# Fitting a minibinder to the helical face of a STAS domain-containing protein

The surface that the binder covers on this STAS domain-containing protein is largely helical, with exposed leucines and valines flanked by charged side chains. A 94-residue helical minibinder lies across it. All structures and outcomes described here are computed predictions, unverified by measurement.

Target sequence: MPVLKIGRVLLVSIQTDLDDRAVLDLQEDLSERVVTSGAAGVVIDISALEIVDSFVGRMLATIAAVSRLLGAETVVVGMRPPVAMTLVELGLSLPGVRTALNLERGLVLVRRLSAETE

Starting binder: SREIRELREILKRMIRRGLSSYAALLVFAYFGELFEAGDEEAENRLVRYIEEKGRTAEGREARDLKAALREVFRAFRPHFSPRLRRAIRRAIAS

Predicted complex (target, then binder):
Amino acid sequence: MPVLKIGRVLLVSIQTDLDDRAVLDLQEDLSERVVTSGAAGVVIDISALEIVDSFVGRMLATIAAVSRLLGAETVVVGMRPPVAMTLVELGLSLPGVRTALNLERGLVLVRRLSAETE
Amino acid sequence: SREIRELREILKRMIRRGLSSYAALLVFAYFGELFEAGDEEAENRLVRYIEEKGRTAEGREARDLKAALREVFRAFRPHFSPRLRRAIRRAIAS
Repeated sequence: MPVLKIGRVLLVSIQTDLDDRAVLDLQEDLSERVVTSGAAGVVIDISALEIVDSFVGRMLATIAAVSRLLGAETVVVGMRPPVAMTLVELGLSLPGVRTALNLERGLVLVRRLSAETE
Repeated sequence: SREIRELREILKRMIRRGLSSYAALLVFAYFGELFEAGDEEAENRLVRYIEEKGRTAEGREARDLKAALREVFRAFRPHFSPRLRRAIRRAIAS
């Protein structure tokens, strides 16, 4: 799964057919890219997810937590209502993670949050 | 906080040196939570995670987890409760 860079922001799109190995590889790649590129923000597009299980929910929470620890602002975009409800039911908060309707809004938000932190 | 800034620099340095395993990255997140919240529940989650992963991790995952625990322990040992120190030492030794 490619991690794209747009200015100082990394973008990743979560696909519905991820297996456990692909999820772990994504976390590894994203963490490395945040450090090596000096990214100020991460946008995670989950619009392809219609439903989420506990494994994917944990992955999202971990990506957000590690990215925040590394100093990158994190915005999730494209969260469908059933996914949002499942994350609440699983007790998965995404602390320090903001949300936006779509990619365009997410990029605006993450750049604003990054500028405020700098 | 000063602890969070130091933890961040340790994590960045370790990632530059090849630390990548999910278990090691997640334990850093748990340490971050402990330093931010500082309550008994945050410590309980961290201890449980260290004990479980120290028991089950193998290969590269175990190597990375131990490396992460060694670096964090060296930097923050005086801040840790005896319970947390014990969990870390066991995981490193296993």

The binder's helix 1 lays Leu7, Arg8, Leu11, Lys12, Ile15 and Arg16 along the target's Leu69, Leu70 and Val35. From helix 2, Tyr22, Leu25 and Leu26 cover the target's Leu24, Gln27, Ser31 and Thr62. Salt bridges join binder Glu36 to target Arg68, and binder Arg60 to target Glu28.

Every swap is made in the binder. Each variant is built on, and compared with, the best design so far, called the template.

## Helices 1 and 2 across the target's leucines

In comparison to the template, the binder carrying p.Arg8Lys, p.Lys12Arg and p.Glu36Lys shows a large predicted loss of affinity. In the template, Arg8 hydrogen-bonds to the backbone of target Leu69, and both Arg8 and Lys12 touch target Leu70. The variant has no reliable placement. Both helix 1 swaps conserve charge, whereas Lys36 replaces the partner of target Arg68 with a like charge, a plausible but unproven cause.

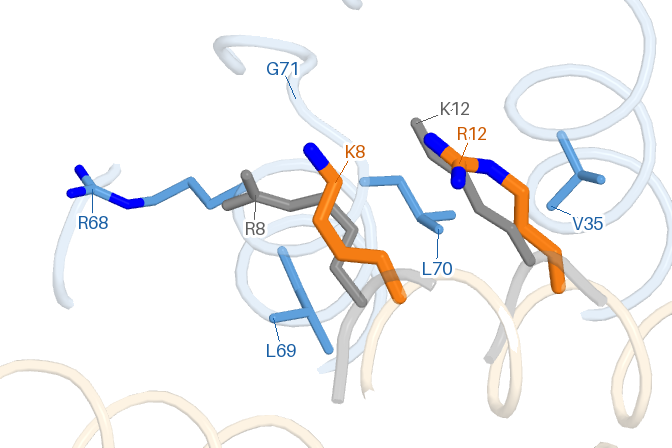
The p.Arg8Lys and p.Lys12Arg swaps near target Val35, Leu69 and Leu70, with old side chains gray, new ones orange and target residues blue. The close-ups each come from a single predicted structure, whose polar contacts are dashed; the text goes by what most predictions agree on, which may be fewer bonds.

The variant combining p.Arg8Tyr, p.Ile15Val, p.Leu25Ile and p.Leu26Ser is predicted to bind far less tightly than the template. Its position on the target is uncertain. Valine shortens the side chain that meets target Val35 and Leu70, isoleucine changes the shape facing Gln27 and Ser31, and serine withdraws nonpolar surface from Thr62. Any of these, or replacing Arg8, could contribute.

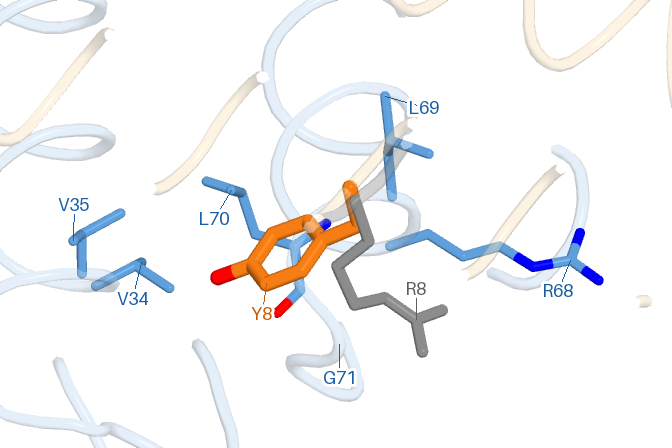
The p.Arg8Tyr swap near target Leu69, Leu70 and Gly71, with the variant laid onto the template's pose.

For the binder in complex with the target, p.Lys12Asn with p.Tyr22Phe and p.Leu25Phe is predicted to be a strongly affinity-reducing change. No dependable arrangement emerges. Phenylalanine lacks the hydroxyl with which Tyr22 can hydrogen-bond to target Thr62, and a ring at binder position 25 may crowd target Gln27 and Ser31. Asn12 also has less reach toward target Leu70.

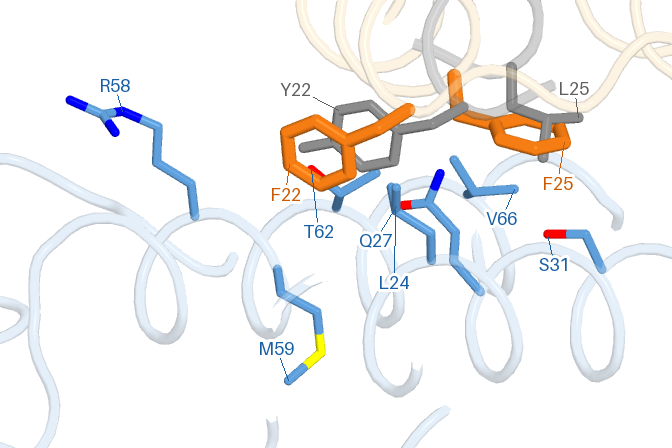
The p.Tyr22Phe and p.Leu25Phe swaps beside target Leu24, Gln27, Ser31 and Thr62.

Introduce p.Arg8Phe, p.Lys12Arg and p.Glu36Lys, and the expected result is a steep decline in binding. This repeats the first variant with a ring at position 8, and again the binder finds no settled position. The shared charge reversal facing target Arg68 remains suspect, although both variants also give up Arg8 and Lys12.

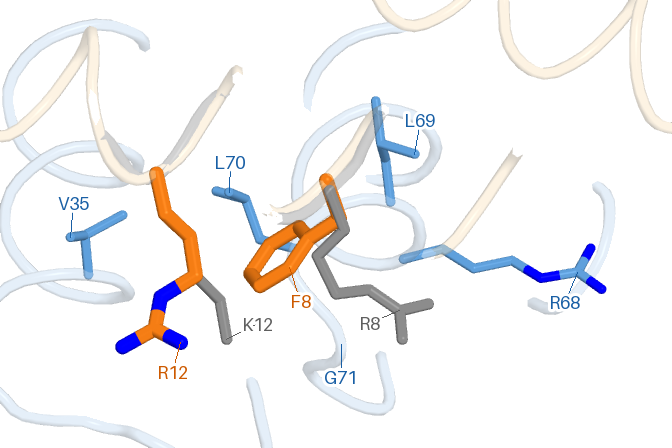
The p.Arg8Phe and p.Lys12Arg swaps near target Leu69 and Leu70, overlaid on the template's pose.

## The flank at target Glu28 and Val35

The combination of p.Lys12Glu, p.Ile15Arg and p.Ser21Glu is expected to make a far worse binder. The model cannot place it with confidence. Arg15 brings charge to a position that lay against nonpolar target Val35 and Leu70, and Glu12 shortens another Leu70 contact. In the loop, Glu21 puts an acid where serine grazed target Glu28, which may add repulsion.

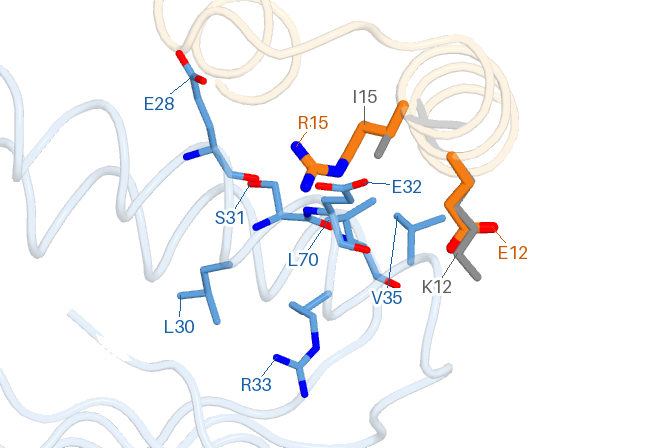
The p.Ile15Arg and p.Lys12Glu swaps near target Glu32, Val35 and Leu70, overlaid on the template's pose.

Relative to the template, the binder carrying p.Ile4Leu, p.Arg8Asp and p.Lys12Tyr shows a large loss of computed affinity. Its placement is unresolved. Ile4 only brushes target Leu69, and leucine is a mild substitute. Short, acidic Asp8 is a poor stand-in for arginine's hydrogen-bond donors, while Tyr12 brings a rigid ring toward target Leu70.

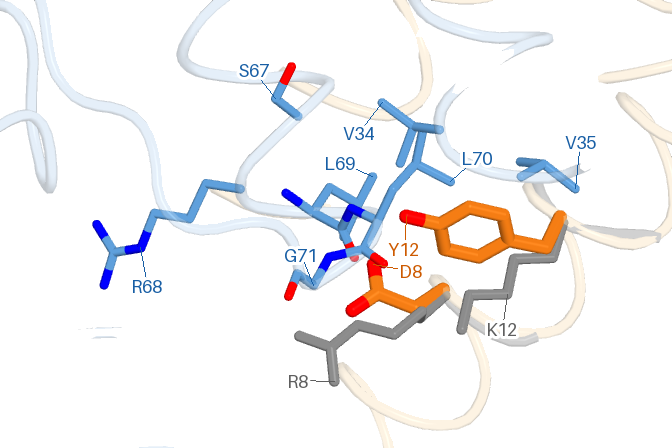
The p.Arg8Asp and p.Lys12Tyr swaps near target Leu69, Leu70 and Gly71, overlaid on the template's pose.

Taken together, p.Tyr22Pro, p.Tyr30Ala and p.Tyr49Glu are predicted to make the binder hold the target more tightly. Pro22 keeps the contact with target Leu24 and adds Glu28, but gives up Gln27 and the hydrogen bond to Thr62. The salt bridge from binder Arg60 also disappears, and positions 30 and 49 have no steady target contact before or after. The contacts therefore do not explain the gain. Proline often suits the first turn of a helix and may steady helix 2, but its role is not isolated. All three swaps enter the template.

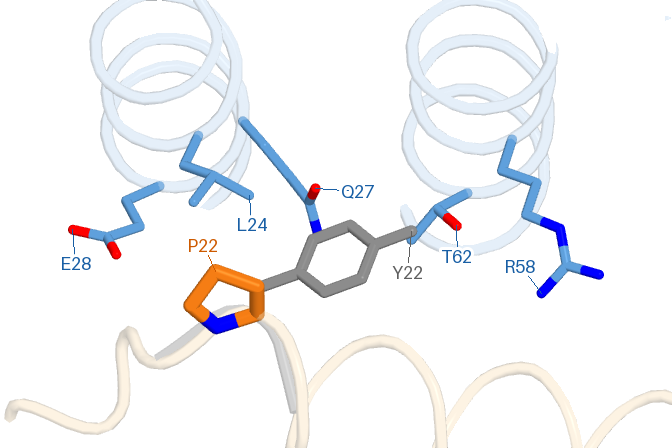
The p.Tyr22Pro swap beside target Leu24, Gln27, Glu28 and Thr62.

Within the complex, the set p.Leu7Phe, p.Ile15Phe, p.Ser20Asp and p.Ala29Phe is modelled as sharply affinity-reducing. No trustworthy pose is found. Three rings replace smaller side chains facing target Leu69, the Ser31–Val35–Leu70 patch, and Ala65 and Val66, and together they may overfill the interface. Asp20 also places an acid beside target Glu28.

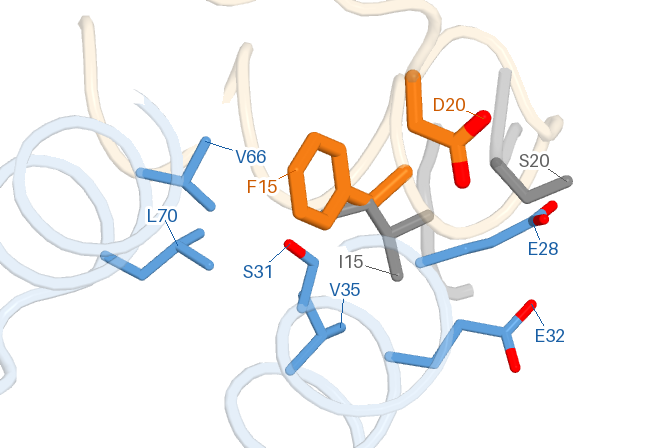
The p.Ile15Phe and p.Ser20Asp swaps near target Glu28, Ser31, Val35 and Leu70.

Introduce p.Arg8Leu, p.Lys12Leu and p.Arg16Asp, and predicted binding falls steeply. The original side chains cover target Leu69 to Gly71 and Val35, whereas the variant has no clear seat. Leucine might seem suited to that surface, but its side chain cannot donate a hydrogen bond. The three swaps also strip positive charge from a helix close to target Glu28 and Glu32.

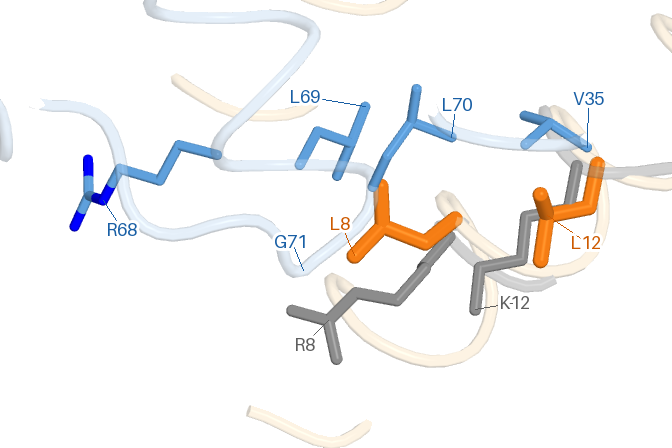
The p.Arg8Leu and p.Lys12Leu swaps near target Val35, Leu69 and Leu70, overlaid on the template's pose.

## Nonpolar packing from target Val35 to Thr62

The single swap p.Ile15Thr is expected to give a worse binder. Ile15 spans target Ser31, Val35 and Leu70, while Thr15 reaches only Glu32 and Val35. Binder Leu11 loses target Leu69 and binder Lys12 trades Leu70 for Val35, among other shifts. Threonine is branched like isoleucine but smaller and polar, which suggests that this site needs enough hydrocarbon to bridge Val35 and Leu70. The template keeps Ile15.

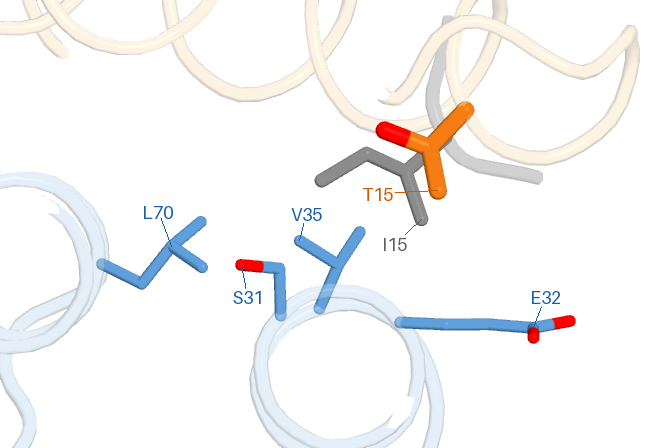
The p.Ile15Thr swap among target Ser31, Glu32, Val35 and Leu70.

In comparison to the template, the binder carrying p.Leu26Met shows a large gain in predicted affinity. In this template Leu26 only skims target Thr62, whereas Met26 rests against both Thr62 and Met59. Its longer, unbranched side chain apparently reaches surface that leucine cannot. Binder Ile4 also settles on target Leu69 and the Arg60 salt bridge returns, although Lys12 eases off target Leu70 and Pro22 off Glu28. As the only swap, Met26 earns the credit and joins the template.

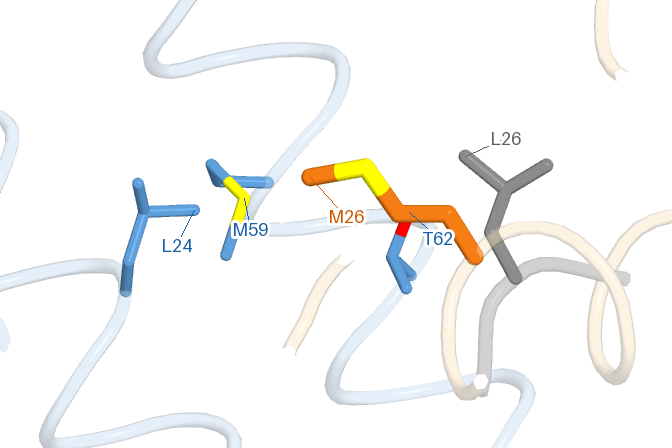
The p.Leu26Met swap beside target Leu24, Met59 and Thr62.

The variant with p.Arg8Glu, p.Ile15Arg and p.Arg16Gln is modelled as binding much less tightly than the template. It cannot be positioned reliably. Glu8 reverses the charge at the backbone contact with target Leu69, and Gln16 shortens the side chain on Val35. Arg15 again puts charge into a largely nonpolar site, and nearby target Glu32 does not appear to rescue the combination.

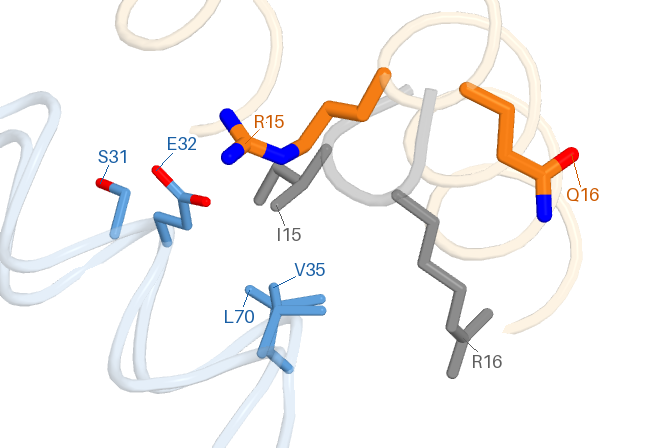
The p.Ile15Arg and p.Arg16Gln swaps near target Ser31, Glu32, Val35 and Leu70.

For the bound minibinder, p.Ile4Phe with p.Leu11Met and p.Ile15Tyr is computed to be a strongly affinity-reducing change. Phe4 adds target Arg68 to its Leu69 contact, and Met11 retains Leu69 and Leu70. Tyr15 hydrogen-bonds to the backbone of target Glu32 but leaves Ser31 and Leu70. Binder Arg16 and Leu25 lose contacts too, so the new hydrogen bond may come at the cost of close packing.

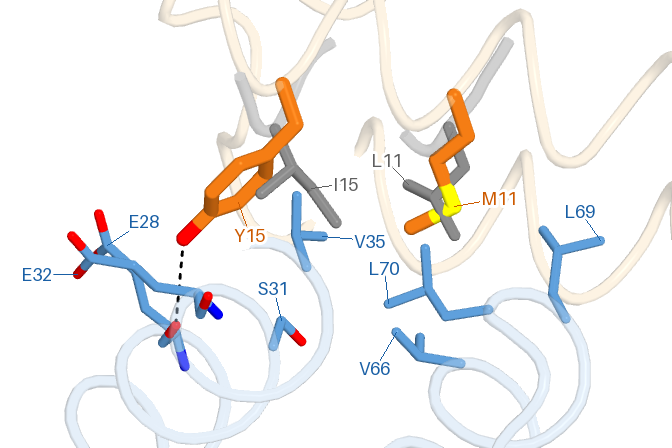
The p.Ile15Tyr and p.Leu11Met swaps near target Glu32, Val35, Leu69 and Leu70.

## Helix 1 and the flanking salt bridges

Introduce p.Ile4Tyr, p.Arg8Thr, p.Arg16Lys and p.Arg60Glu, and what follows is a large modelled decline in binding. Tyr4 and Lys16 retain target Leu69 and Val35, respectively. Thr8 loses target Gly71 but still hydrogen-bonds to the Leu69 backbone, so that bond alone is not sufficient. The clearest change is on helix 4, where Glu60 abandons the salt bridge to target Glu28 and could repel it.

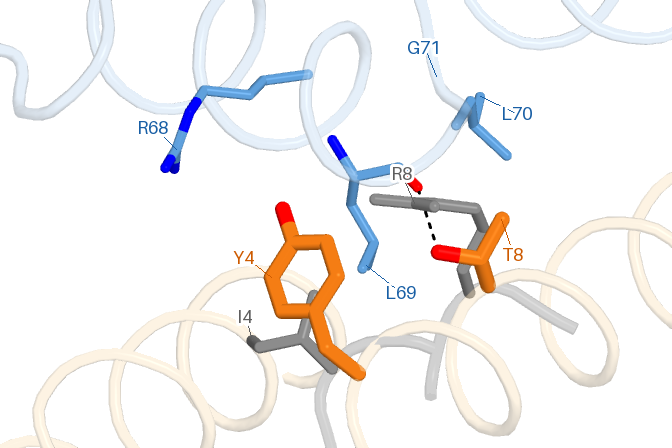
The p.Arg8Thr and p.Ile4Tyr swaps beside target Arg68, Leu69, Leu70 and Gly71.

Combining p.Ile4Val, p.Lys12Pro, p.Phe28Ile and p.Glu36Gln is predicted to yield a much worse binder. Val4 loosens on target Leu69, Ile28 grazes it as phenylalanine did, and neutral Gln36 forfeits the salt bridge to target Arg68. Pro12 touches target Leu70, but proline in mid-helix interrupts backbone hydrogen bonding. The resulting distortion could explain why the unchanged Arg8 loses both its hydrogen bond and its Leu70 contact.

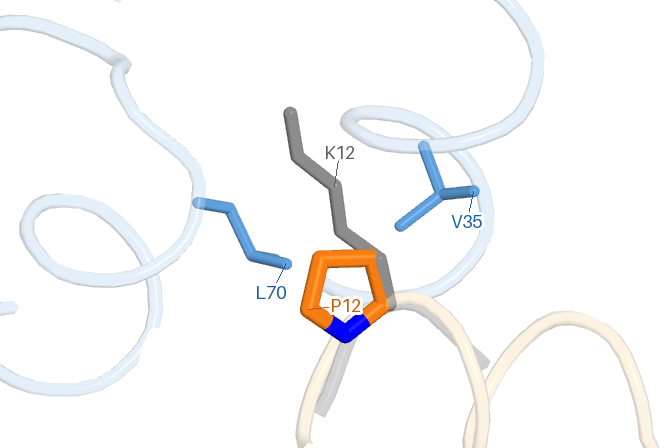
The p.Lys12Pro swap beside target Val35 and Leu70.

Against the template, the binder carrying p.Leu7Tyr, p.Ile15His, p.Ser21Arg and p.Arg60Asn shows a large expected loss of affinity. Its pose is indeterminate. Polar rings replace aliphatic side chains on target Leu69 and on Val35 and Leu70, while Asn60 cannot form a salt bridge. Arg21 might in principle pair with target Glu28, but nothing indicates that it compensates.

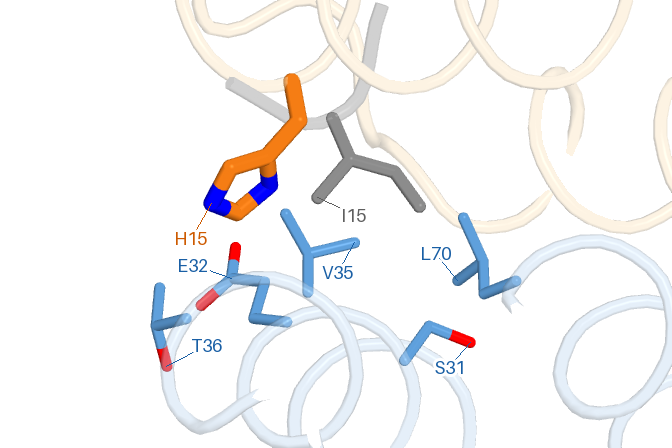
The p.Ile15His swap near target Ser31, Glu32, Val35 and Leu70.

## Helix 2 over target Ala65 and Val66

The variant bearing p.Ile4Arg, p.Ser20Ala, p.Leu25Ala and p.Ala29Leu is predicted to bind less tightly than the template. Leu29 packs against target Thr62, Ala65, Val66 and Leu69, a surface alanine hardly reaches. However, Ala25 gives up most of leucine's hold on target Gln27, Ser31 and Val66, Arg4 loosens on Leu69, and the Glu36 salt bridge is lost. Ala20 remains peripheral. Added bulk at one position seemingly fails to repay losses elsewhere.

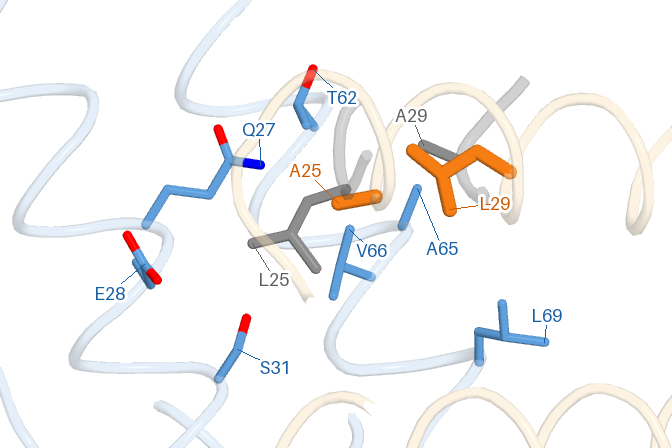
The p.Ala29Leu and p.Leu25Ala swaps near target Gln27, Ser31, Ala65 and Val66.

In the complex, p.Pro22Asp, p.Leu25Ile, p.Ala29Ser and p.Glu36Met together are predicted to reduce affinity greatly. Asp22 exchanges packing on target Leu24 for a salt bridge to Arg58, and Ile25 moves from Gln27 and Ser31 toward Thr62. Ser29 and Met36 make no steady contact, so the link to target Arg68 is gone. The whole binder shifts, and its Ile4, Leu7 and Arg8 stop packing on target Leu69, probably a greater loss than the new salt bridge can offset.

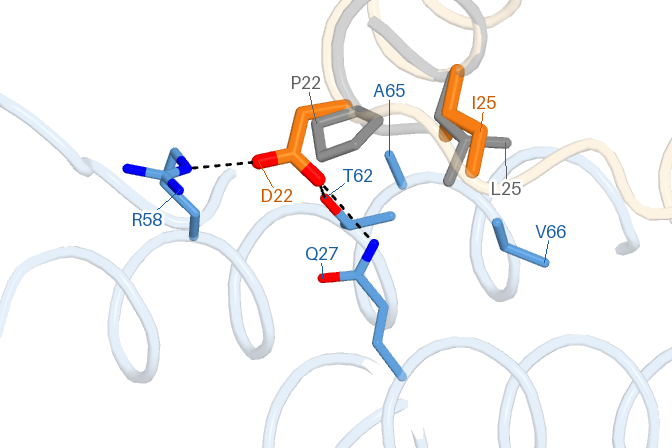
The p.Leu25Ile and p.Pro22Asp swaps near target Arg58, Thr62 and Val66, with the template laid onto the variant's pose.

Introduce p.Ser20Ala, p.Ala29Gly, p.Ala37Phe and p.His79Ser, and the prediction is an improvement in binding. Phe37 reaches Pro95 in a target loop, where alanine had no steady contact, and aromatic rings pack well on proline. Gly29 only brushes target Ala65 and Val66 but may let helix 2 sit closer, since binder Glu33 now meets Ala65 and Pro95. Binder Pro22 regains target Glu28, Ala20 just skims it, and position 79 stays without steady contact. No swap is isolated, and all four are kept.

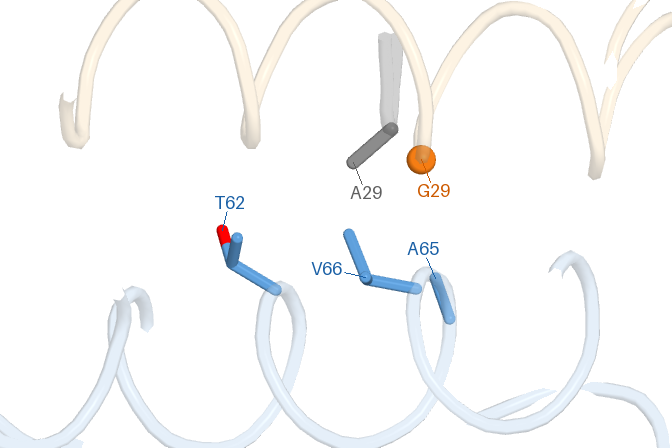
The p.Ala29Gly swap facing target Thr62, Ala65 and Val66.

## The complete interface

The best design overall is this last variant, with a confidently modelled interface and far better predicted binding than the starting binder. It carries p.Ser20Ala, p.Tyr22Pro, p.Leu26Met, p.Ala29Gly, p.Tyr30Ala, p.Ala37Phe, p.Tyr49Glu and p.His79Ser.

Final binder: SREIRELREILKRMIRRGLASPAALMVFGAFGELFEFGDEEAENRLVREIEEKGRTAEGREARDLKAALREVFRAFRPSFSPRLRRAIRRAIAS

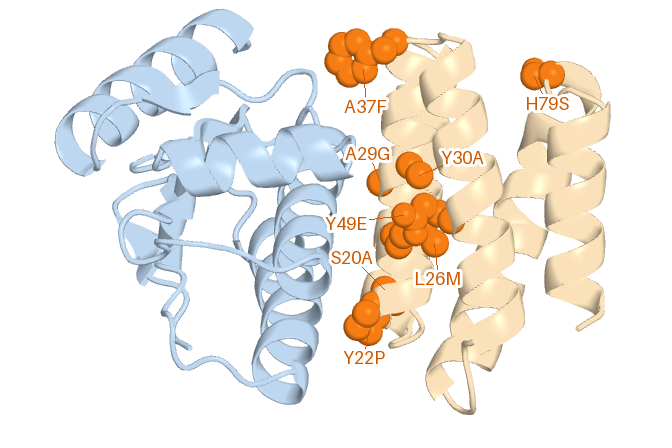
The whole final complex, with the target pale blue, the binder pale orange and side chains that differ from the start shown as orange spheres.

On helix 1, the predictions favor the original side chains. Aliphatic Ile4, Leu7 and Leu11 cover target Leu69, Arg8 hydrogen-bonds to its backbone, and Arg16 rests on target Val35. Ile15 bridges target Val35 and Leu70, and even the modest change to threonine lowers predicted affinity.

On helix 2, they favor compact Pro22 by target Leu24, Leu25 across Gln27, Ser31 and Val66, a very small residue at 29, and aromatic Phe37 on Pro95. Flexible, nonpolar Met26 is the only gain traced to a single swap, although its contacts with target Met59 and Thr62 are not among the steady ones in the final model.

At the edges, they favor complementary charges, with binder Glu36 facing target Arg68, Arg60 facing Glu28 and, in the final model, Glu52 facing Arg58. Binder Glu61 lies close to target Glu28, a possible repulsion that remains untested.

The predictions argue against polar or bulky residues at binder position 15, proline within helix 1, removal of the charges at 36 and 60, and new contacts that displace the binder from target Leu69 and Leu70. Most of these cautions rest on combined swaps, so they are firmer as a pattern than for any single residue.